User: The target is 8-oxo-dGTP diphosphatase from Acidobacteriota: MPNEMQSHEPPLFTVVAGIIGQGGRILICQRRKDDTFGLKWEFPGGKVLPDETPTAALARELEEELGVTAQIGAEICRTRHKYPEHAREIELLFFTAHLESPNVQNLAFEQIVWELPARLSEYDFLAADREIVERLAKGKMKFQSDASYDQMQIPRPDQNHRDSE

The starting minibinder is: SLTPEERRILEIYERMQELVPQYGEVIRAFLPEESYEEFMREGDEILEKAYRAMGGEDPEERVRRYYRELLRLIKRFMDRVKIR

Predicted starting complex, target first:
């Protein structure tokens, strides 16, 4: 019987990332030039910390990185990745997310871009993100691209009282 | 036997004892040895303070404060791990 040696080893840590669809485009982010893998592209997110659920971690990271409140949806991809310089794997969880407000701030990245899925292959993504990028680019993975942009085209100034949590 | 309060306090402290070496391992894998040494030193200091708080005034409140301090320490170092 073949041995599934890696199915029981816990990951060294877990990363969560958001696939944020708006108007048929997905938000992608370029890492700052002074970060490890500087200037490569990724989806916004970060590491799950102690006593966080994955979805709570993603919500926190989106607030920290983009200044937004998001409704976190389904987990649509789960992968493991081993960087060549490290013996143990990390785990990556990708969730759909829908922004409550169209106003995104760039608080953490070199730049951010709303891009069509079909064009994602034109970007130099992190190796760990290649599987989901390929699936999104070939239309093999559904993300929630809804009419939320049309519903939010009317400006939402401060008086609309969208509470931060 | 332990009271419910004493049980909660011990569980928090034991969780802290698990977290320091757990995240020490991650930090050592991705950051310079100096960062690992710094993390372990600061984590051990927090553990010592939490241990002493268990026998002092307002033990549950103080141990929970040290737990939050440990979580902030972990976040500070994990933010330096740029792999994500």
């Amino acid at each position: 019987m073949p041995n599934e040696m890696q199915s029981h080893e816990p990951p060294l840590f877990t990363v969560v990332a958001g696939i944020i669809g708006q108007g048929g485009r997905i938000l992608i982010c370029q890492r700052r030039k002074d970060d490890t893998f500087g200037l490569k592209w990724e989806f916004p997110g970060g590491k799950v910390l102690p006593d966080e659920t994955p979805t709570a971690a993603l919500a926190r990271e989106l607030e920290e990185e983009l200044g937004v409140t998001a409704q976190i949806g389904a987990e649509i991809c789960r992968t493991r990745h081993k960087y060549p310089e490290h013996a143990r794997e990390i785990e990556l969880l990708f969730f759909t997310a829908h922004l409550e407000s169209p106003n995104v701030q760039n608080l953490a990245f070199e730049q951010i871009v709303w891009e069509l899925p079909a064009r994602l292959s034109e970007y130099d993504f992190l190796a760990a993100d290649r599987e989901i990028v390929e699936r999104l680019a070939k239309g093999k993975m559904k993300f929630q691209s809804d009419a939320s942009y049309d519903q939010m085209q009317i400006p939402r100034p401060d008086q609309n009282h969208r509470d931060s949590e | 036997s332990l009271t419910p309060e004493e049980r909660r306090i011990l569980e928090i402290y034991e969780r802290m004892q698990e977290l320091v070496p757990q995240y020490g391992e991650v930090i050592r894998a991705f950051l310079p040895e100096e960062s690992y040494e710094e993390f372990m030193r600061e984590g051990d200091e927090i553990l010592e303070k939490a241990y002493r708080a268990m026998g002092g005034e307002d033990p549950e409140e103080r141990v929970r404060r040290y737990y939050r301090e440990l979580l902030r320490l972990i976040k500070r170092f994990m933010d330096r791990v740029k792999i994500r």

All structures and outcomes here are computed predictions, with no lab measurement.

Does Ile74→Val + Val81→Leu + Lys82→Tyr in the binder damage the interface?

Reply: Yes, predicted binding suffers, so the starting design remains the incumbent. Binder position 74 still touches target Pro50, 81 meets target Phe13 and Lys47, and 82 meets target Arg31, Asp35 and Thr36. These unchanged contacts don't explain the decline.

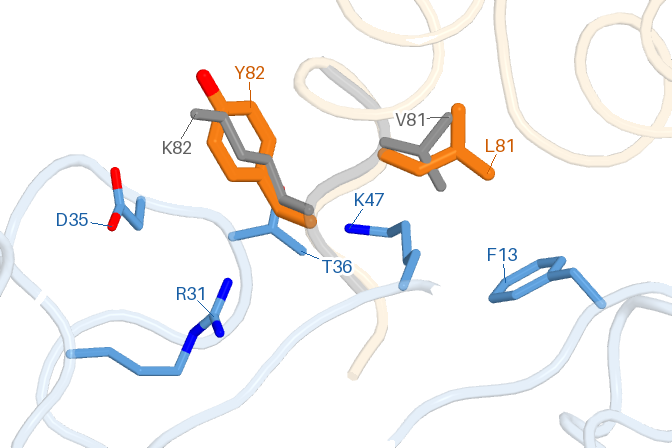
Lys82→Tyr and Val81→Leu near target Phe13, Arg31 and Lys47, with old side chains gray, new ones orange and target residues blue. These views use one predicted model apiece and draw its polar contacts as dashes; the description keeps to bonds found in a majority of the models.

User: Does Phe30→Leu + Met54→Arg + Val81→Ile weaken or strengthen the association?

Reply: It is predicted to strengthen it, making this variant the incumbent. Binder Leu30 still rests against target Leu12, Phe13 and His86, although neighboring helix contacts are lost, and position 54 has no stable target partner. Binder Ile81 may fit target Phe13 and Lys47 better than valine, but no mutation is isolated.

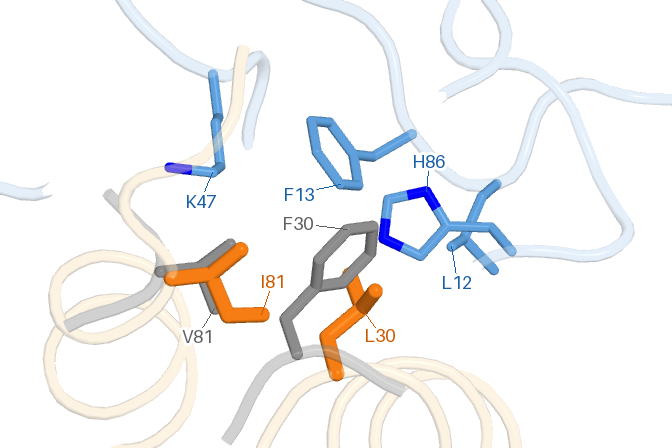
Phe30→Leu and Val81→Ile near target Leu12, Phe13, Lys47 and His86.

User: What does Leu19→Ile + Val26→Ile + Ile74→Val do to binding?

Reply: It strengthens predicted binding, and all three mutations carry forward. Binder positions 19 and 74, on the first and third helices, still meet target Pro50, and 26 still meets target Leu12. The gain may reflect a better hydrophobic fit against the same partners.

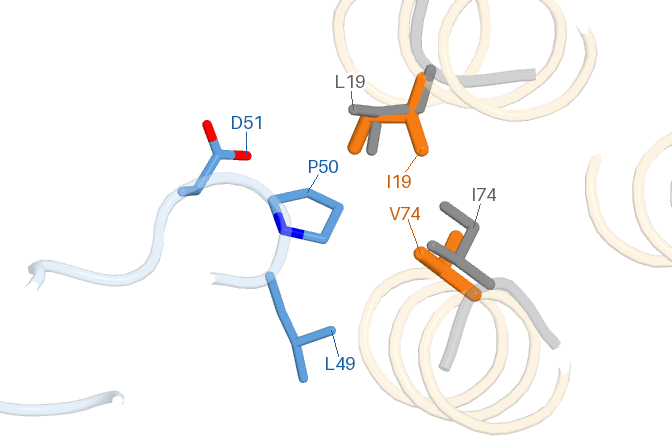
Leu19→Ile and Ile74→Val near target Leu49, Pro50 and Asp51.

User: Compared with the incumbent, does Tyr67→His + Lys82→Gly improve binding?

Reply: No, computed binding declines, and the incumbent stays. Binder His67 keeps the hydrogen bond to target Asp51, and Gly82 the backbone bond to target Arg31. Binder Ile83 gains a backbone bond to target Lys47, while Arg84 loses one to target Tyr83, leaving no clear cause.

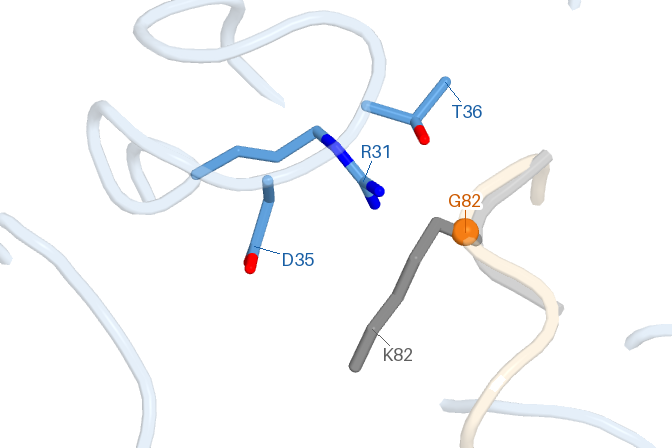
Lys82→Gly near target Arg31, Asp35 and Thr36.

User: So if I introduce Leu30→Trp + Lys82→Gly, does binding go down?

Reply: No, it is predicted to go up, and this becomes the incumbent. Binder Trp30 trades target Leu12 for Tyr83 while keeping Phe13 and His86, so its broad ring plausibly suits this aromatic patch. Binder Gly82 retains its backbone bond, and Arg84 shifts toward target Gly45 and Lys47. Either mutation could contribute.

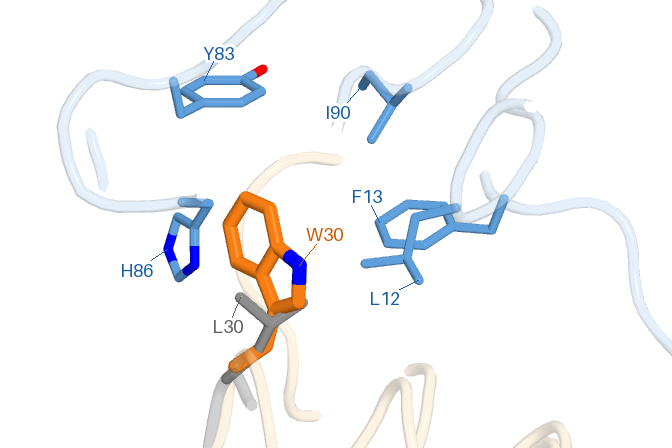
Leu30→Trp near target Phe13, Tyr83 and His86.

User: Can you tell me whether Met78→Trp + Ile83→Thr + Arg84→Val damages the interface?

Reply: Yes, modelled binding suffers badly, so the variant is dropped. Binder Val84 cannot form arginine's salt bridges with target Glu42 and Asp129. Binder Thr83 gives up packing against target Phe13, Tyr83 and Ile90, and Trp78 loses the backbone bond to target Lys47. Any of these losses could matter.

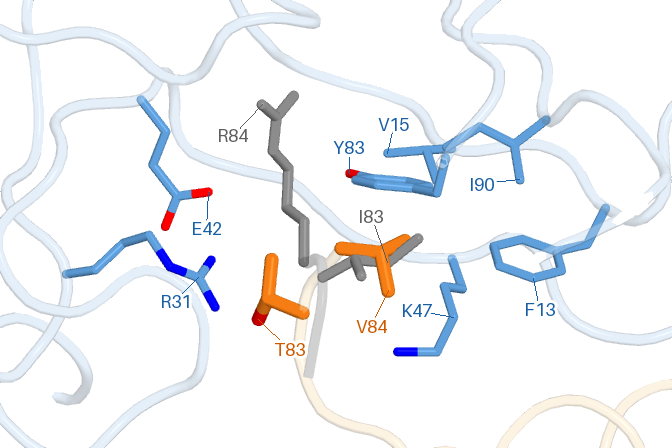
Arg84→Val and Ile83→Thr near target Phe13, Glu42, Tyr83 and Ile90.

User: Does Arg15→Glu + Tyr23→Val + Arg84→Ile strengthen or weaken the association?

Reply: It greatly weakens the predicted association, and the incumbent stands. Binder position 15 loses its salt bridge to target Asp51, Val23 only grazes target Pro50, and Ile84 forfeits both of arginine's salt bridges. Removing positive charges from these acidic sites probably hurts.

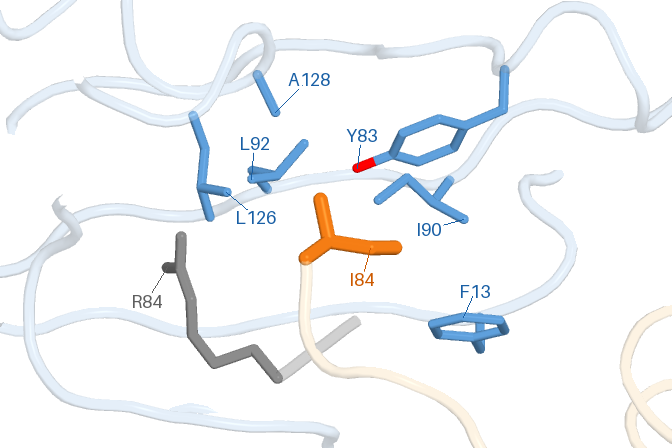
Arg84→Ile near target Tyr83, Leu92 and Leu126, with the old binder laid onto the new pose.

User: What happens to binding with Ile26→Lys + Gly82→Phe?

Reply: It is predicted to weaken sharply, so neither is kept. Binder Lys26 adds a hydrogen bond to the backbone of target Leu12, but puts a charge beside hydrophobic side chains, which may be costly. Binder Phe82 lies against target Asp35 and Thr36 and loses the backbone bond to target Arg31.

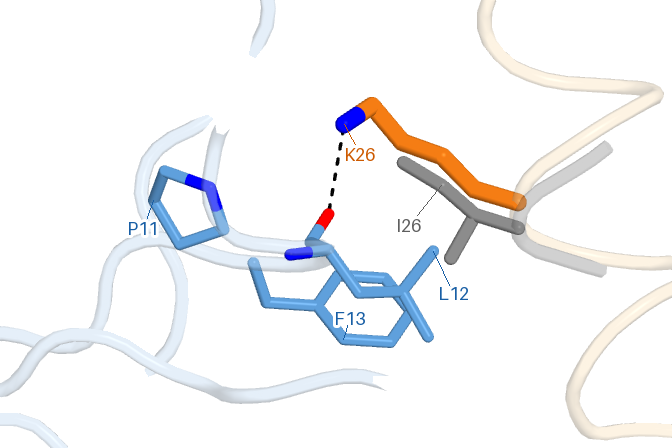
Ile26→Lys near target Pro11, Leu12 and Phe13.

User: Does Ala29→Asn + Tyr67→Phe + Ile81→Thr bind better than the incumbent?

Reply: No, expected binding declines steeply, and the variant is set aside. Binder Asn29 loses the backbone bond to target His86, and Phe67 lacks the hydroxyl that bonded to target Asp51. Binder Thr81 makes polar contacts with target Thr36 and Lys47 but loses isoleucine's packing. The new bonds apparently don't compensate.

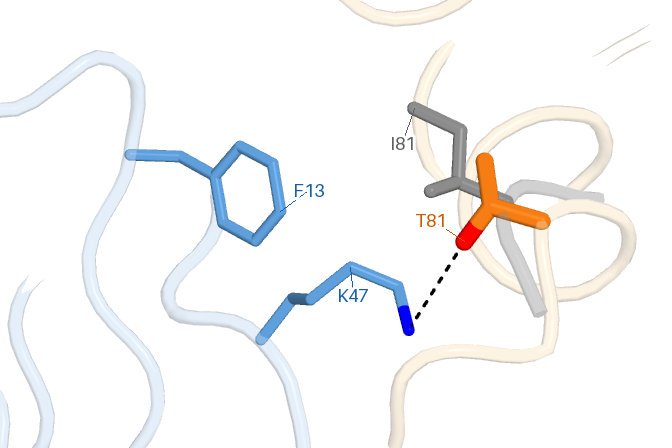
Ile81→Thr near target Phe13 and Lys47.

User: If I introduce Tyr67→Leu + Gly82→Trp + Arg84→Lys, does binding drop?

Reply: Yes, predicted binding drops a long way, leaving the incumbent in place. Binder Lys84 preserves both salt bridges, but Leu67 loses target Asp51, and Trp82 exchanges the bond to target Arg31 for packing against nearby target loops. Retained charge and added bulk seem insufficient here.

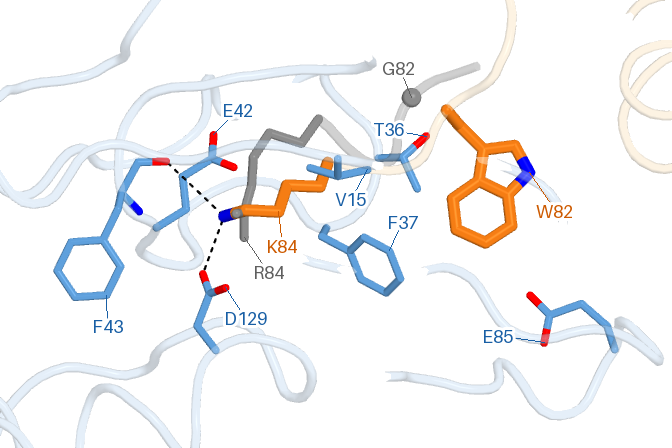
Arg84→Lys and Gly82→Trp near target Thr36, Phe37, Glu42 and Asp129.

User: Is Ala29→Val + Leu71→Glu + Ile81→Glu damaging to the interface?

Reply: Yes, computed binding suffers severely, and none carries forward. No reliable pose emerges, so the new contacts are unknown. Binder Leu71 and Ile81 pack against target Pro50 and Lys47 in the incumbent, and glutamate may be a poor substitute for that nonpolar surface.

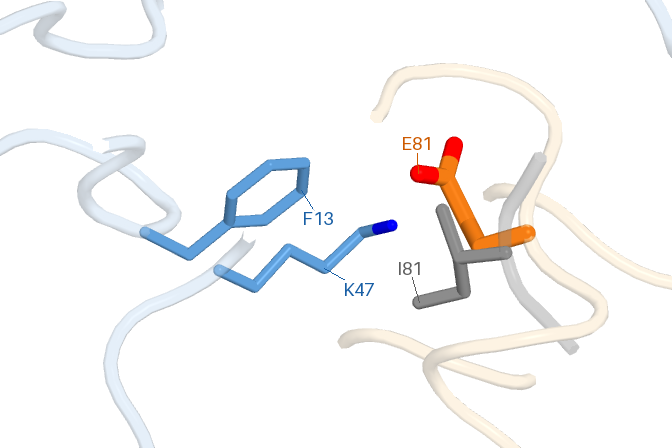
Ile81→Glu near target Phe13 and Lys47.

User: Is the association weaker or stronger with Arg54→Met + Gly82→Lys + Ile83→Tyr?

Reply: Much weaker in the prediction, so the incumbent remains. Binder position 54 still has no stable partner, and Lys82 adds contact with target Thr36. The binder's new tyrosine reaches target Phe37 and Glu85 but leaves target Phe13 and Ile90, a hydrophobic spot that isoleucine may fit better.

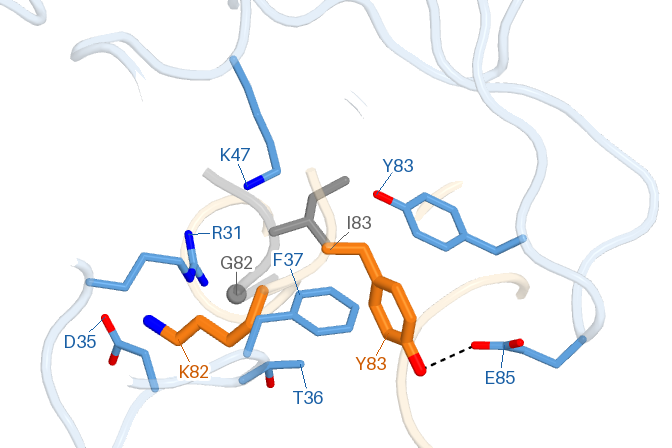
Ile83→Tyr and Gly82→Lys near target Thr36, Phe37, Tyr83 and Glu85.

User: What does Trp30→Phe + Arg54→Met + Gly82→Pro do to binding?

Reply: It weakens modelled binding greatly and is not adopted. The binder's smaller Phe30 touches target Leu12 instead of Tyr83, while Pro82, which has no backbone NH, loses the bond to target Arg31. Both could matter, whereas binder Met54 has no lasting target contact to interpret.

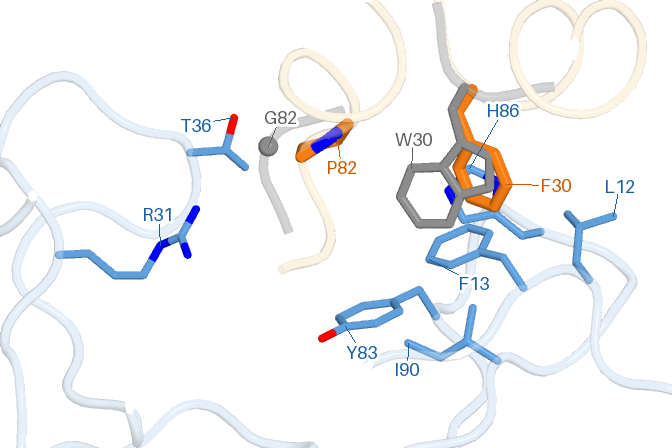
Trp30→Phe and Gly82→Pro near target Phe13, Arg31, Tyr83 and His86.

User: Against the incumbent, is binding improved by Ile26→Val + Tyr67→Phe + Lys75→Gln?

Reply: No, predicted binding falls far, so the variant is discarded. Binder Val26 keeps its partners, but Phe67 loses the hydrogen bond to target Asp51, and Gln75 the salt bridge to target Glu64. Those polar losses are plausible causes.

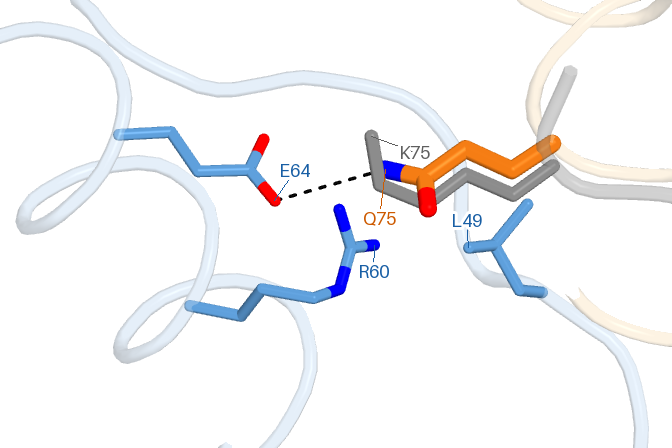
Lys75→Gln near target Leu49, Arg60 and Glu64.

User: So with Ile19→Leu + Leu71→Ile, does binding go down?

Reply: No, it is predicted to hold about steady, and the incumbent is retained. Both binder side chains still touch target Pro50, which seems to tolerate these similarly sized hydrophobic replacements.

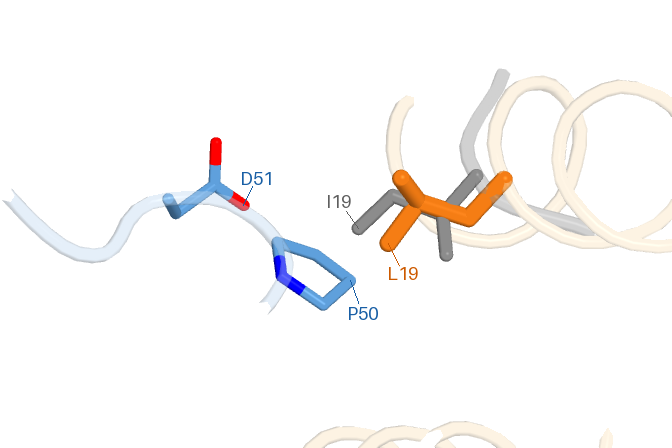
Ile19→Leu near target Pro50 and Asp51.

User: Does Trp30→Met + Lys75→Glu + Ile83→Met harm the interface?

Reply: Yes, predicted binding suffers heavily, and the incumbent stays. Binder Met30 loses target Tyr83, and binder Met83 loses target Phe13 and Ile90. Binder Glu75 gains a salt bridge to target Arg60 but sits near target Glu61 and Glu64, which probably repel it.

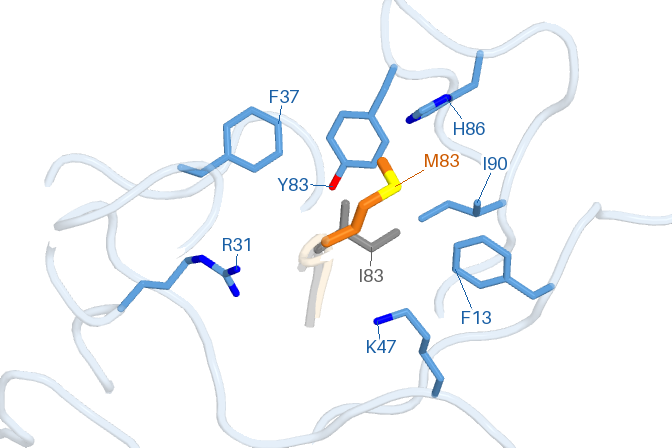
Ile83→Met near target Phe13, Tyr83, His86 and Ile90.

User: Which design is best overall, and what does this target want from a binder?

Reply: The best carries Leu19→Ile + Val26→Ile + Phe30→Trp + Met54→Arg + Ile74→Val + Val81→Ile + Lys82→Gly. It has a confidently modelled interface and is predicted to bind far better than the start: SLTPEERRILEIYERMQEIVPQYGEIIRAWLPEESYEEFMREGDEILEKAYRARGGEDPEERVRRYYRELLRLVKRFMDRIGIR

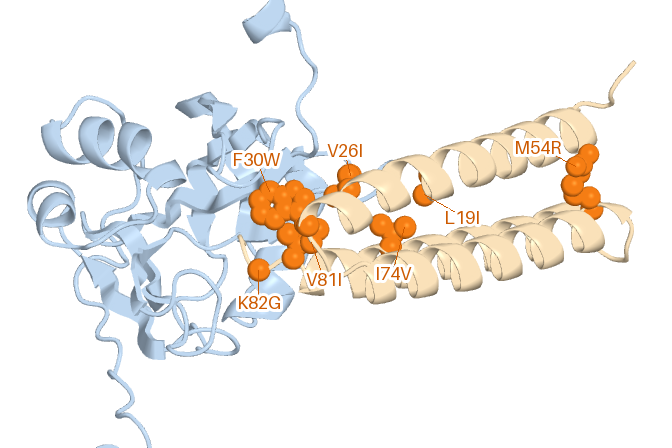
The final complex, with the target pale blue, the binder pale orange and side chains that differ from the start as orange spheres.

The predictions favor hydrophobic packing from the binder's helices: Ile19, Tyr23, Leu71 and Val74 around target Pro50, Ile26 against target Leu12 and Phe13, Trp30 among target Phe13, Tyr83 and His86, and Met78 against target Phe13, Lys47 and Leu49. Alongside these, they favor partners for acidic residues, with binder Arg15 and Tyr67 at target Asp51, and binder Lys75 at target Glu64.

In the binder's tail, they favor aliphatic Ile81 and Ile83, a residue such as Gly82 that keeps the backbone bond to target Arg31, and positively charged Arg84 reaching target Glu42 and Asp129.

They disfavor variants with charges at binder positions 26, 71 or 81, reversed charges at 15 or 75, aromatic residues or proline at 82, nonpolar residues at 84, or replacements for Tyr67 or Ile83. Because the mutations come in groups, each single-position preference remains an inference.